User: The target is a ribosomal-protein-alanine N-acetyltransferase from Roseobacteraceae: MTADQMAHIHAAAFVQERGWTADEFTQLLGQKFVHPFTTEGGFALTRTLAGESELLTLAVSPLFQRHGIARSLLATWLAAVRSEADVAFLEVAADNHAAIALYQSAGFTRSGLRKAYYARNDATAVDAVLMSHALTRG
The starting minibinder is: QEEEEELERLFRRIERILERLKDDPRGIYFYAAFKKIKKKYDRGGNNKDELEELYRMLYKLLEKQ

In silico complex, binder last:
Amino acid sequence: MTADQMAHIHAAAFVQERGWTADEFTQLLGQKFVHPFTTEGGFALTRTLAGESELLTLAVSPLFQRHGIARSLLATWLAAVRSEADVAFLEVAADNHAAIALYQSAGFTRSGLRKAYYARNDATAVDAVLMSHALTRG
Amino acid sequence: QEEEEELERLFRRIERILERLKDDPRGIYFYAAFKKIKKKYDRGGNNKDELEELYRMLYKLLEKQ
């Protein structure tokens, strides 16, 4: 999956906020500690640094939603980092109830809040919910 | 040693940024990463890449303030 494909999927999946550009994905993919997990129709971009693994974004094309792709990408990420990370964490818009429910079903719990963090195209900012999943190294 | 002094300056810069970000709820994870990198360094490990990446990441977060 190319940076252009990632930008296209991201823009289609995140219609209420700024889509990340192909240049932004190119820069992230060039970073040593950033690791993509990809499948047809979706991707997760992660950064694992010194035992702390962050989900930077998770995007699934609207054409492939409801096929368990997001859950599968989360499972692949967590499995890949379980031996090298102590915690997985992410931020999600407080009004993205579907994503929050998905993350909770995958074992994430709420651990913090950043007020009015996500800008919206309609100018109403939305809080960021911090979620985390403790990992046990084998 | 010039490289060792450079790394010590970088450690201090990161500590200052972490203090400025102490109200960020992600700070727990950034600080945990910093402590693990420092622990590797104290044991003689070479982890300059991790330290530089942590600095770059934190600096970008501070710029968006």
């Amino acid at each position: 999956m190319t940076a252009d494909q990632m930008a296209h999927i991201h823009a289609a999946a995140f219609v209420q906020e700024r889509g990340w550009t192909a240049d932004e994905f190119t820069q992230l993919l060039g970073q040593k500690f950033v690791h993509p997990f990809t499948t047809e129709g979706g991707f997760a971009l992660t950064r694992t640094l010194a035992g702390e693994s962050e989900l930077l974004t998770l995007a699934v094309s609207p054409l492939f939603q409801r096929h368990g792709i997001a859950r599968s990408l989360l499972a692949t990420w967590l499995a890949a980092v379980r031996s090298e990370a102590d915690v997985a964490f992410l931020e999600v818009a407080a009004d993205n109830h579907a994503a929050i429910a998905l993350y909770q079903s995958a074992g994430f719990t709420r651990s913090g809040l950043r007020k009015a963090y996500y800008a919206r195209n309609d100018a109403t900012a939305v809080d960021a919910v911090l979620m985390s999943h403790a990992l046990t190294r084998g | 040693q010039e490289e060792e002094e450079e790394l010590e300056r970088l450690f201090r810069r990161i500590e200052r940024i972490l203090e400025r970000l102490k109200d960020d709820p992600r700070g727990i994870y950034f600080y945990a990463a910093f402590k693990k990198i420092k622990k590797k360094y104290d044991r003689g490990g070479n982890n300059k890449d991790e330290l530089e990446e942590l600095y770059r990441m934190l600096y970008k977060l501070l710029e968006k303030q």
How does it sit?

Model: All structures and effects here are computed predictions, with no binding measurements behind them. The binder's second helix lies across target strands carrying Glu52, Phe89, Glu91 and Leu130, and the loop before it reaches target Arg114. Its third helix covers target Phe33, Arg47 and Leu49. Each mutant is compared with the incumbent, the best design so far.

User: What does p.Ala33His + p.Glu50Leu do? Binder Ala33 grazes target Leu49, Ala50 and Glu52, and Glu50 rests on target Phe33 and Leu49.

Model: Predicted binding is much weaker, and no reliable pose emerges. Either change could be responsible.

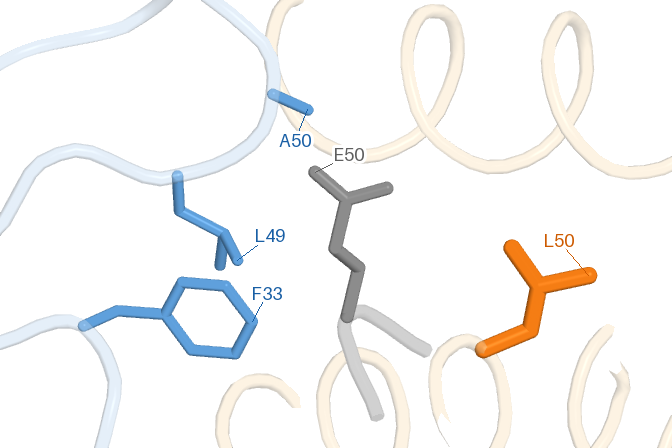
p.Glu50Leu overlaid on the earlier pose near target Phe33 and Leu49, with the old side chain gray, the new one orange and target residues blue. Each close-up shows one of several predicted models, with close polar atoms joined by dashes; some don't hold up in repeat predictions, and the text doesn't count them.

User: And p.Arg26Ala + p.Glu53Asn? Arg26 pairs with target Glu91 and touches Arg114 and Leu130. Glu53 pairs with target Arg47 and touches Phe33 and Leu49.

Model: The modelled interface deteriorates sharply, leaving the placement uncertain. Removing charges that complement the target is a plausible cause.

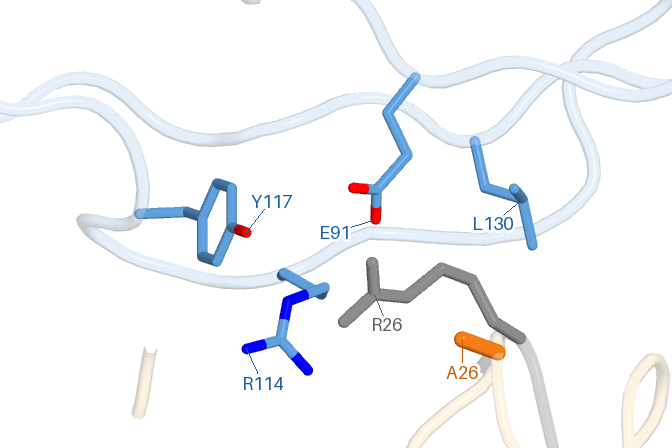
p.Arg26Ala on the earlier pose, near target Glu91, Arg114 and Leu130.

User: What about p.Arg26Thr + p.Lys36Glu + p.Ile37Met? Besides Arg26's link to target Glu91, this involves Lys36's salt bridges to target Glu52 and Asp86. Lys36 and Ile37 both touch target Ala50.

Model: The calculation strongly disfavors it and finds no dependable arrangement. Glu36 would face like charges, though the other changes may matter too.

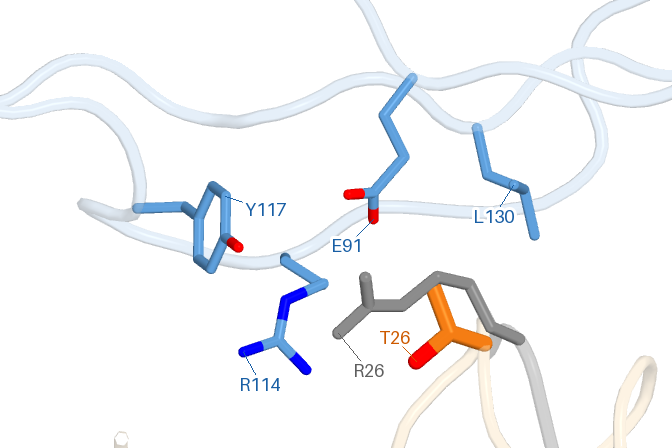
p.Arg26Thr on the earlier pose, near target Glu91 and Arg114.

User: Take p.Lys36Leu + p.Glu50Arg, with Lys36 at those same acids and Glu50 on target Phe33 and Leu49.

Model: The modelled interaction gets far weaker, with no settled pose. Leucine cannot form salt bridges, and Arg50 reverses a charge, so either might hurt.

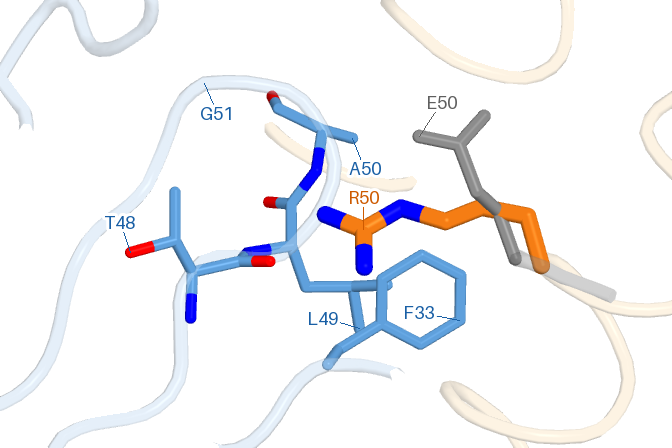
p.Glu50Arg on the earlier pose, near target Phe33, Leu49 and Ala50.

User: How about p.Ala33Leu alone, where alanine just brushes target Leu49, Ala50 and Glu52?

Model: It is predicted to be highly deleterious, and the binder's position becomes unclear. Leucine's branched shape may fit poorly here.

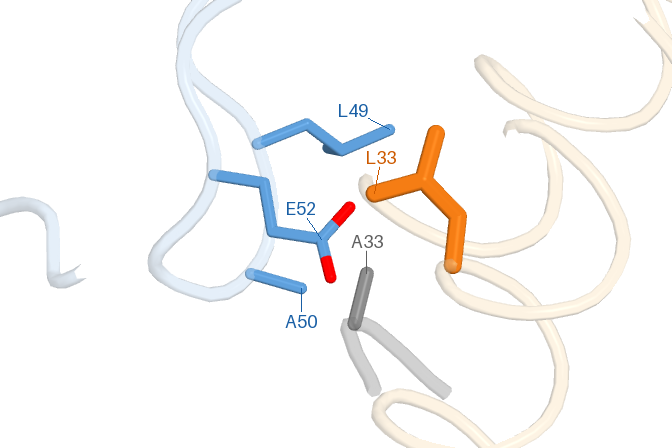
p.Ala33Leu beside target Leu49, Ala50 and Glu52.

User: Consider p.Arg26His + p.Glu50Trp + p.Met57His. The old residues meet target Glu91, Phe33 and Arg47 respectively.

Model: Predicted binding is far weaker, without a trustworthy pose. Rigid rings replace flexible chains and may be hard to accommodate, but none can be singled out.

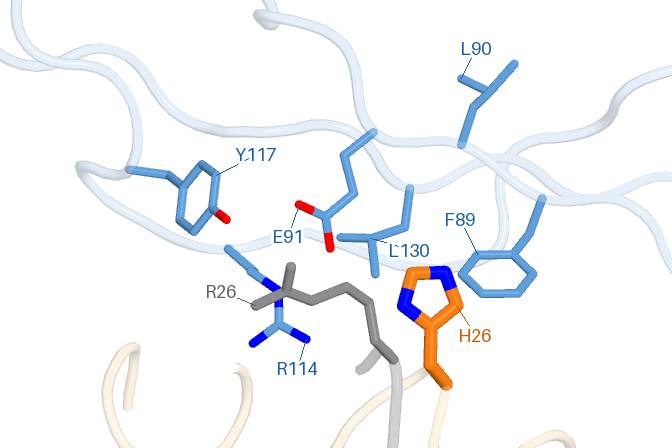
p.Arg26His near target Phe89, Glu91 and Arg114.

User: And p.Asp24Glu + p.Arg26Trp + p.Ala33Gly? Asp24 pairs with target Arg114, Arg26 with target Glu91, and Ala33 skims target Leu49.

Model: This is heavily disfavored by the calculation, which yields no convincing complex. Tryptophan removes a positive charge and glycine can destabilize a helix, both possible causes.

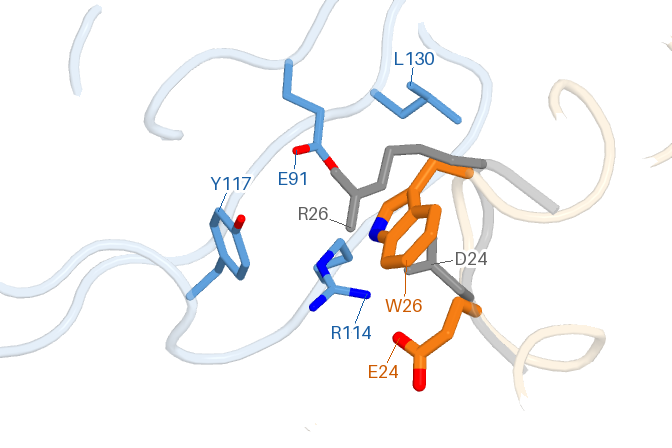
p.Arg26Trp and p.Asp24Glu on the earlier pose, near target Glu91 and Arg114.

User: What happens with p.Asp49Trp? Asp49 forms a salt bridge with target Lys32 and touches target Phe33.

Model: The modelled interface deteriorates badly, with no reliable placement. This target loop may need a short, acidic partner.

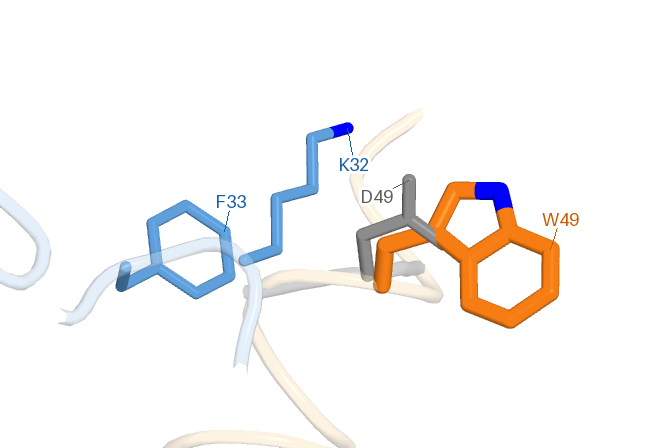
p.Asp49Trp on the earlier pose, beside target Lys32 and Phe33.

User: Could p.Met57Asp work? Met57 lies against target Arg47.

Model: Predicted binding is much weaker, and the pose is unresolved. Although aspartate complements arginine's charge, methionine's long, nonpolar chain probably matters more.

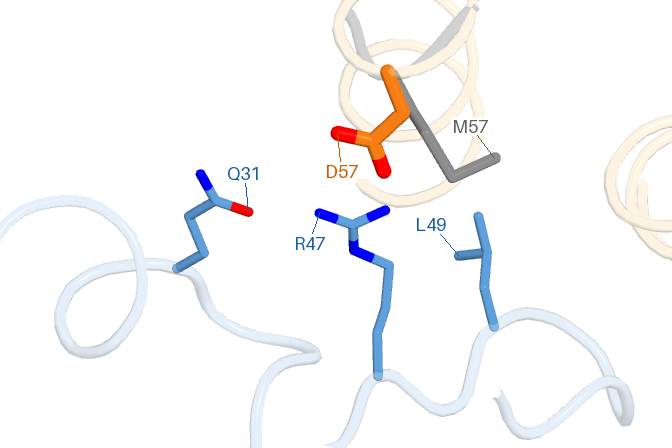
p.Met57Asp on the earlier pose, near target Arg47 and Leu49.

User: How does p.Leu7Gln + p.Arg26Lys fare? Leu7, in the first helix, has no lasting target contact. Arg26 touches target Glu91, Arg114 and Leu130.

Model: The modelled interaction gets stronger, making this the incumbent. Lys26 forms salt bridges with target Glu54 and Glu91 and lies on Phe89 and Leu130, still near the like-charged Arg114. Binder Met57 gains target Leu49, while Pro25 loses target Leu130. Gln7 stays off the interface, so lysine's fit among the acids is the likelier explanation, though it is not tested alone.

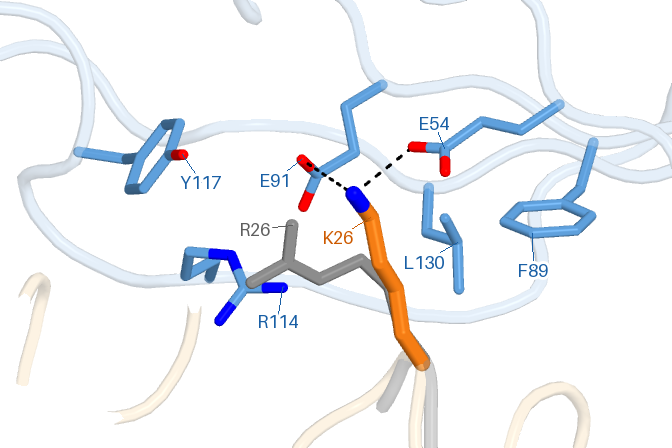
p.Arg26Lys among target Glu54, Phe89, Glu91 and Arg114.

User: What of p.Ala33Met, given alanine's faint contact with target Leu49, Ala50 and Glu52?

Model: It is predicted to be neutral and is not kept. Methionine settles against those residues and target Phe89, perhaps because it is unbranched and flexible. Binder Leu54 and Met57 lose target Leu49, which may cancel the gain.

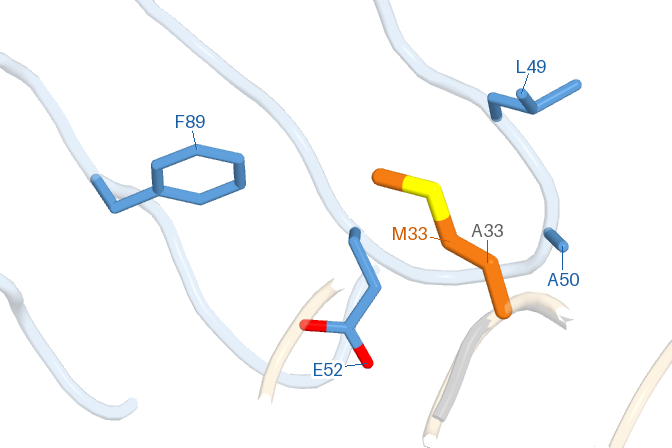
p.Ala33Met with target Leu49, Ala50, Glu52 and Phe89.

User: And p.Tyr29His? In the incumbent, Tyr29 covers target Val87, Phe89 and Leu130 and hydrogen-bonds to Ser111 and Ser132.

Model: The modelled interface improves, and this becomes the incumbent. His29 keeps target Val87 and Phe89 and hydrogen-bonds to Glu52 instead of the serines. Binder Pro25 gains target Leu113 and Leu130, and binder Ala32 gains target Glu52. The smaller ring may let the helix seat more closely.

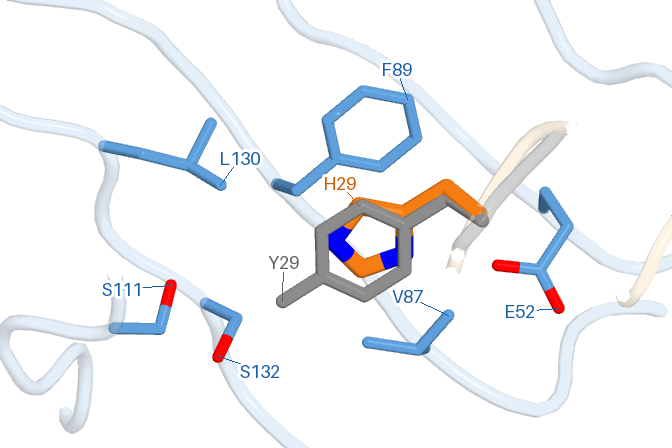
p.Tyr29His near target Glu52, Val87, Phe89 and Ser132.

User: What about p.Ile37Trp + p.Asp49Glu? Ile37 touches target Ala50, and Asp49 meets target Lys32 and Phe33.

Model: It is predicted to be strongly deleterious, with no credible pose. Glutamate preserves the charge, so its extra length or tryptophan's bulk may be at fault.

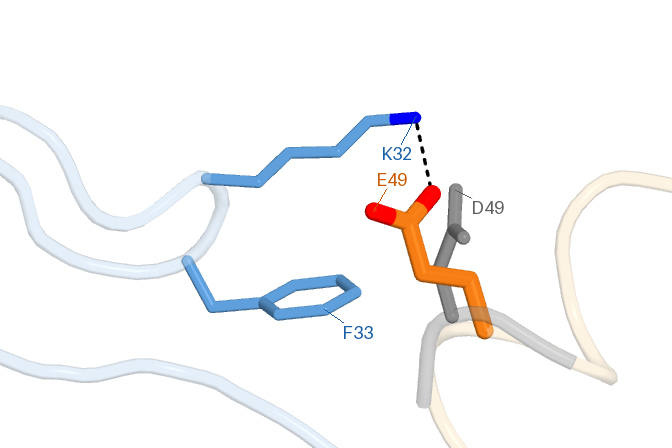
p.Asp49Glu beside target Lys32 and Phe33.

User: Take p.Lys26Met + p.Leu54Glu + p.Leu61His. Lys26 pairs with target Glu54 and Glu91, Leu54 rests on target Leu49, and Leu61 grazes target Arg114.

Model: The modelled interaction gets much weaker, and the placement is uncertain. Losing lysine's charge and putting an acid against a leucine could both contribute.

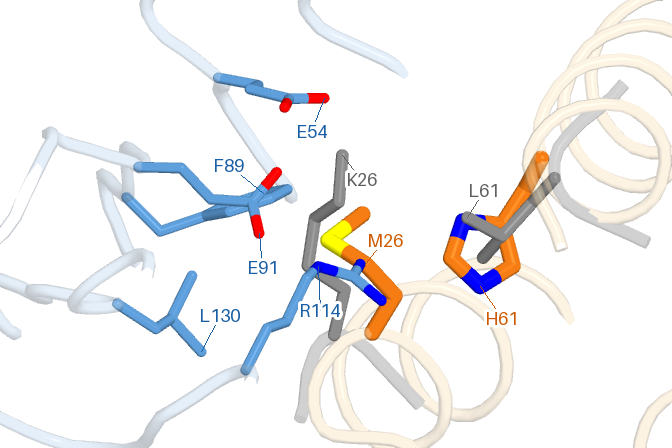
p.Lys26Met and p.Leu61His on the earlier pose, near target Glu54, Glu91 and Arg114.

User: How about p.Glu50Leu + p.Leu61Trp? Glu50 lies on target Phe33 and Leu49, while Leu61 hardly reaches target Arg114.

Model: The calculation strongly disfavors it. Leu50 keeps target Phe33 but loses Leu49, Trp61 leans on target Arg114, and binder Asp49 stops packing against target Lys32. The third helix may sit less well, but these modest shifts do not explain so large a drop.

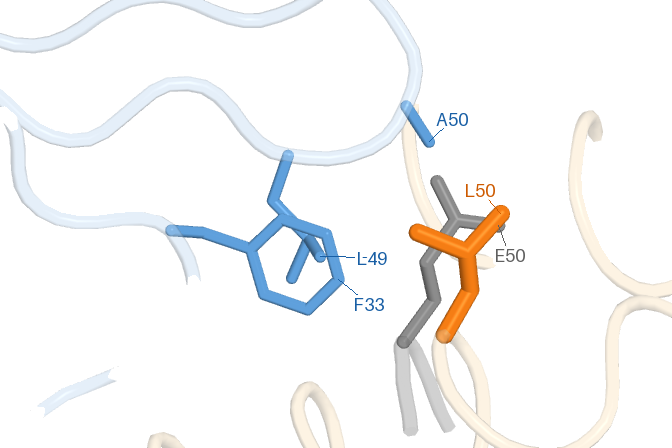
p.Glu50Leu near target Phe33, Leu49 and Ala50.

User: And p.Lys26His + p.Ala33Ser + p.Glu53Gln? Lys26 pairs with target Glu54 and Glu91, Ala33 skims target Leu49, and Glu53 pairs with target Arg47.

Model: Predicted binding is far weaker, with no dependable pose. Histidine is shorter than lysine and mostly uncharged, which makes it a suspect, though not the only one.

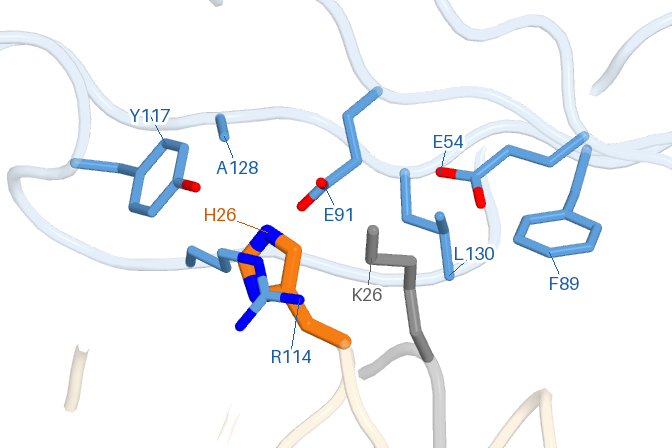
p.Lys26His on the earlier pose, near target Glu54, Phe89 and Glu91.

User: What does p.Ala33Met + p.Lys36Arg + p.Glu53Ala do? Ala33 brushes target Leu49, Ala50 and Glu52. Lys36 bonds to target Glu52, Asp86 and the Ala50 backbone. Glu53 meets target Phe33, Arg47 and Leu49.

Model: Predicted binding is stronger, so all three changes enter the incumbent. Met33 packs against alanine's neighbors and target Phe89. Arg36 keeps lysine's bonds and spreads over target Gly51, Glu52 and Asp86, despite the nearby positive Arg137. Ala53 retains target Phe33 and Leu49 but gives up Arg47.

Elsewhere, binder Glu50 gains a hydrogen bond to the target Ala50 backbone, His29 loses target Val87, and Leu54 and Met57 slip off target Leu49. A closer fit around the target's Ala50 loop may explain the gain. Met33 alone is neutral in an earlier design, and no single change can take the credit.

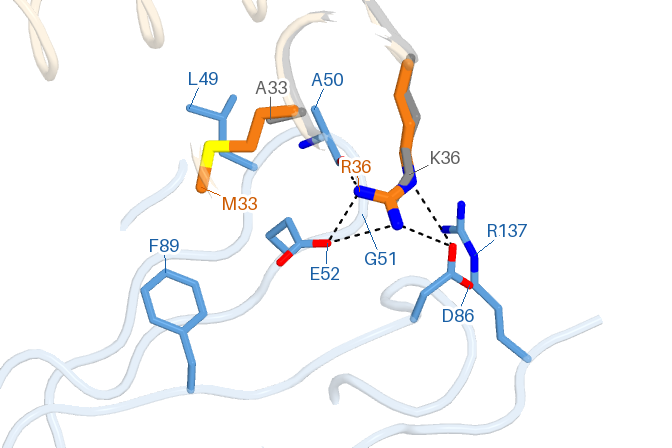
p.Lys36Arg and p.Ala33Met around target Ala50, Glu52, Asp86 and Phe89.

User: And p.Arg20Leu + p.Ile37Leu + p.Lys64Ala? Only Ile37 steadily touches the target, at Ala50.

Model: The modelled interface is essentially unchanged, so the incumbent stays. Leu37 still meets target Ala50, while Leu20 and Ala64 remain off the interface. Binder Leu54 regains target Leu49, but Arg36's packing and Glu50's hydrogen bond at target Ala50 disappear, perhaps an even trade.

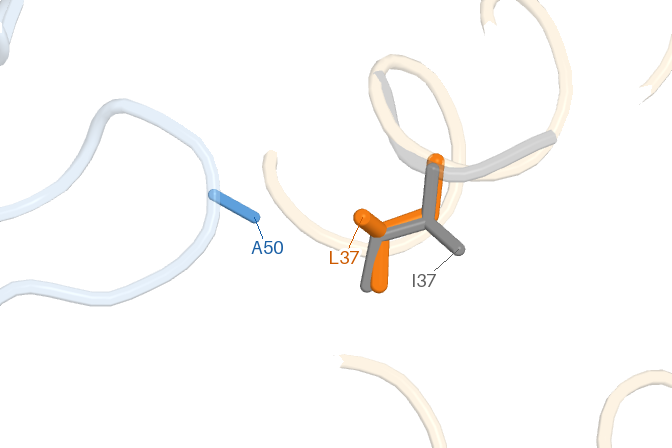
p.Ile37Leu beside target Ala50.

User: What about p.Lys26Tyr + p.Glu50Val + p.Leu54Ala? Lys26 pairs with target Glu54 and Glu91. Glu50 touches target Phe33, Leu49 and the Ala50 backbone, and Leu54 grazes target Leu49.

Model: The modelled interaction gets much weaker. Tyr26 lies on target Phe89, Arg114 and Leu130 and hydrogen-bonds to Glu91, but forms no salt bridge. Val50 keeps only target Phe33, and Ala54 scarcely meets Leu49. Binder Ala32 and Met33 lose target Glu52 and Phe89 respectively. New contacts from His29 and Lys64 to target Val87 and Tyr117 apparently cannot offset the lost charged interactions.

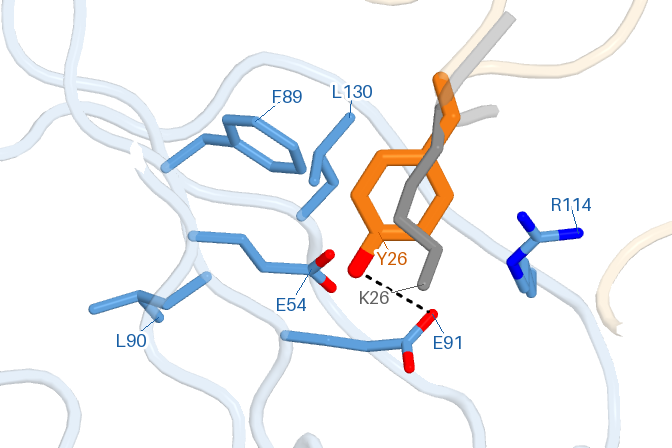
p.Lys26Tyr among target Glu54, Phe89, Glu91 and Arg114.

User: Which design comes out best?

Model: The one carrying p.Leu7Gln + p.Arg26Lys + p.Tyr29His + p.Ala33Met + p.Lys36Arg + p.Glu53Ala. Its predicted binding is far stronger than the start's, and its interface is modelled with confidence.

Its sequence is: QEEEEEQERLFRRIERILERLKDDPKGIHFYAMFKRIKKKYDRGGNNKDELEALYRMLYKLLEKQ

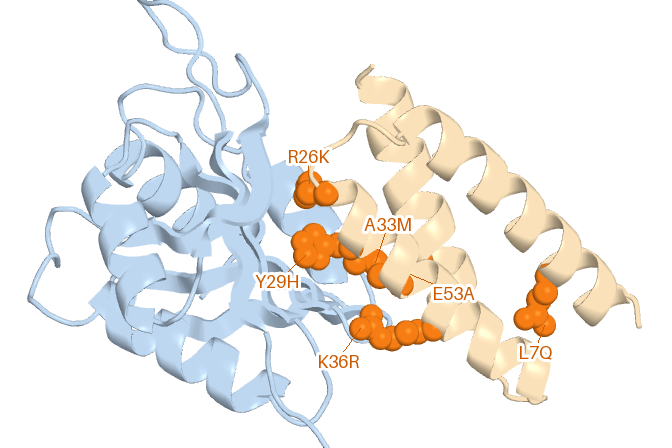
The final complex, with the target pale blue, the binder pale orange and side chains that differ from the start as orange spheres.

User: What does this target want from a binder?

Model: The predictions favor positive side chains facing its acidic patches: lysine at binder position 26 for target Glu54 and Glu91, and arginine or lysine at 36 for target Glu52 and Asp86. Between them, histidine at 29 suits target Glu52 and Phe89, alanine or methionine fits at 33, and isoleucine or leucine at 37 covers target Ala50.

On the flanks, the favored designs keep binder Asp24 against target Arg114, Asp49 against target Lys32, Glu50 against target Phe33 and Leu49, and Met57 against target Arg47. Position 53 can be alanine, so its salt bridge appears dispensable in the final combination.

The calculations argue against leucine at 33, tryptophan at 49 and aspartate at 57, each tested alone. Every mutant that removes the positive charge at 26 or 36, or replaces Glu50, also fares badly, although always alongside other changes.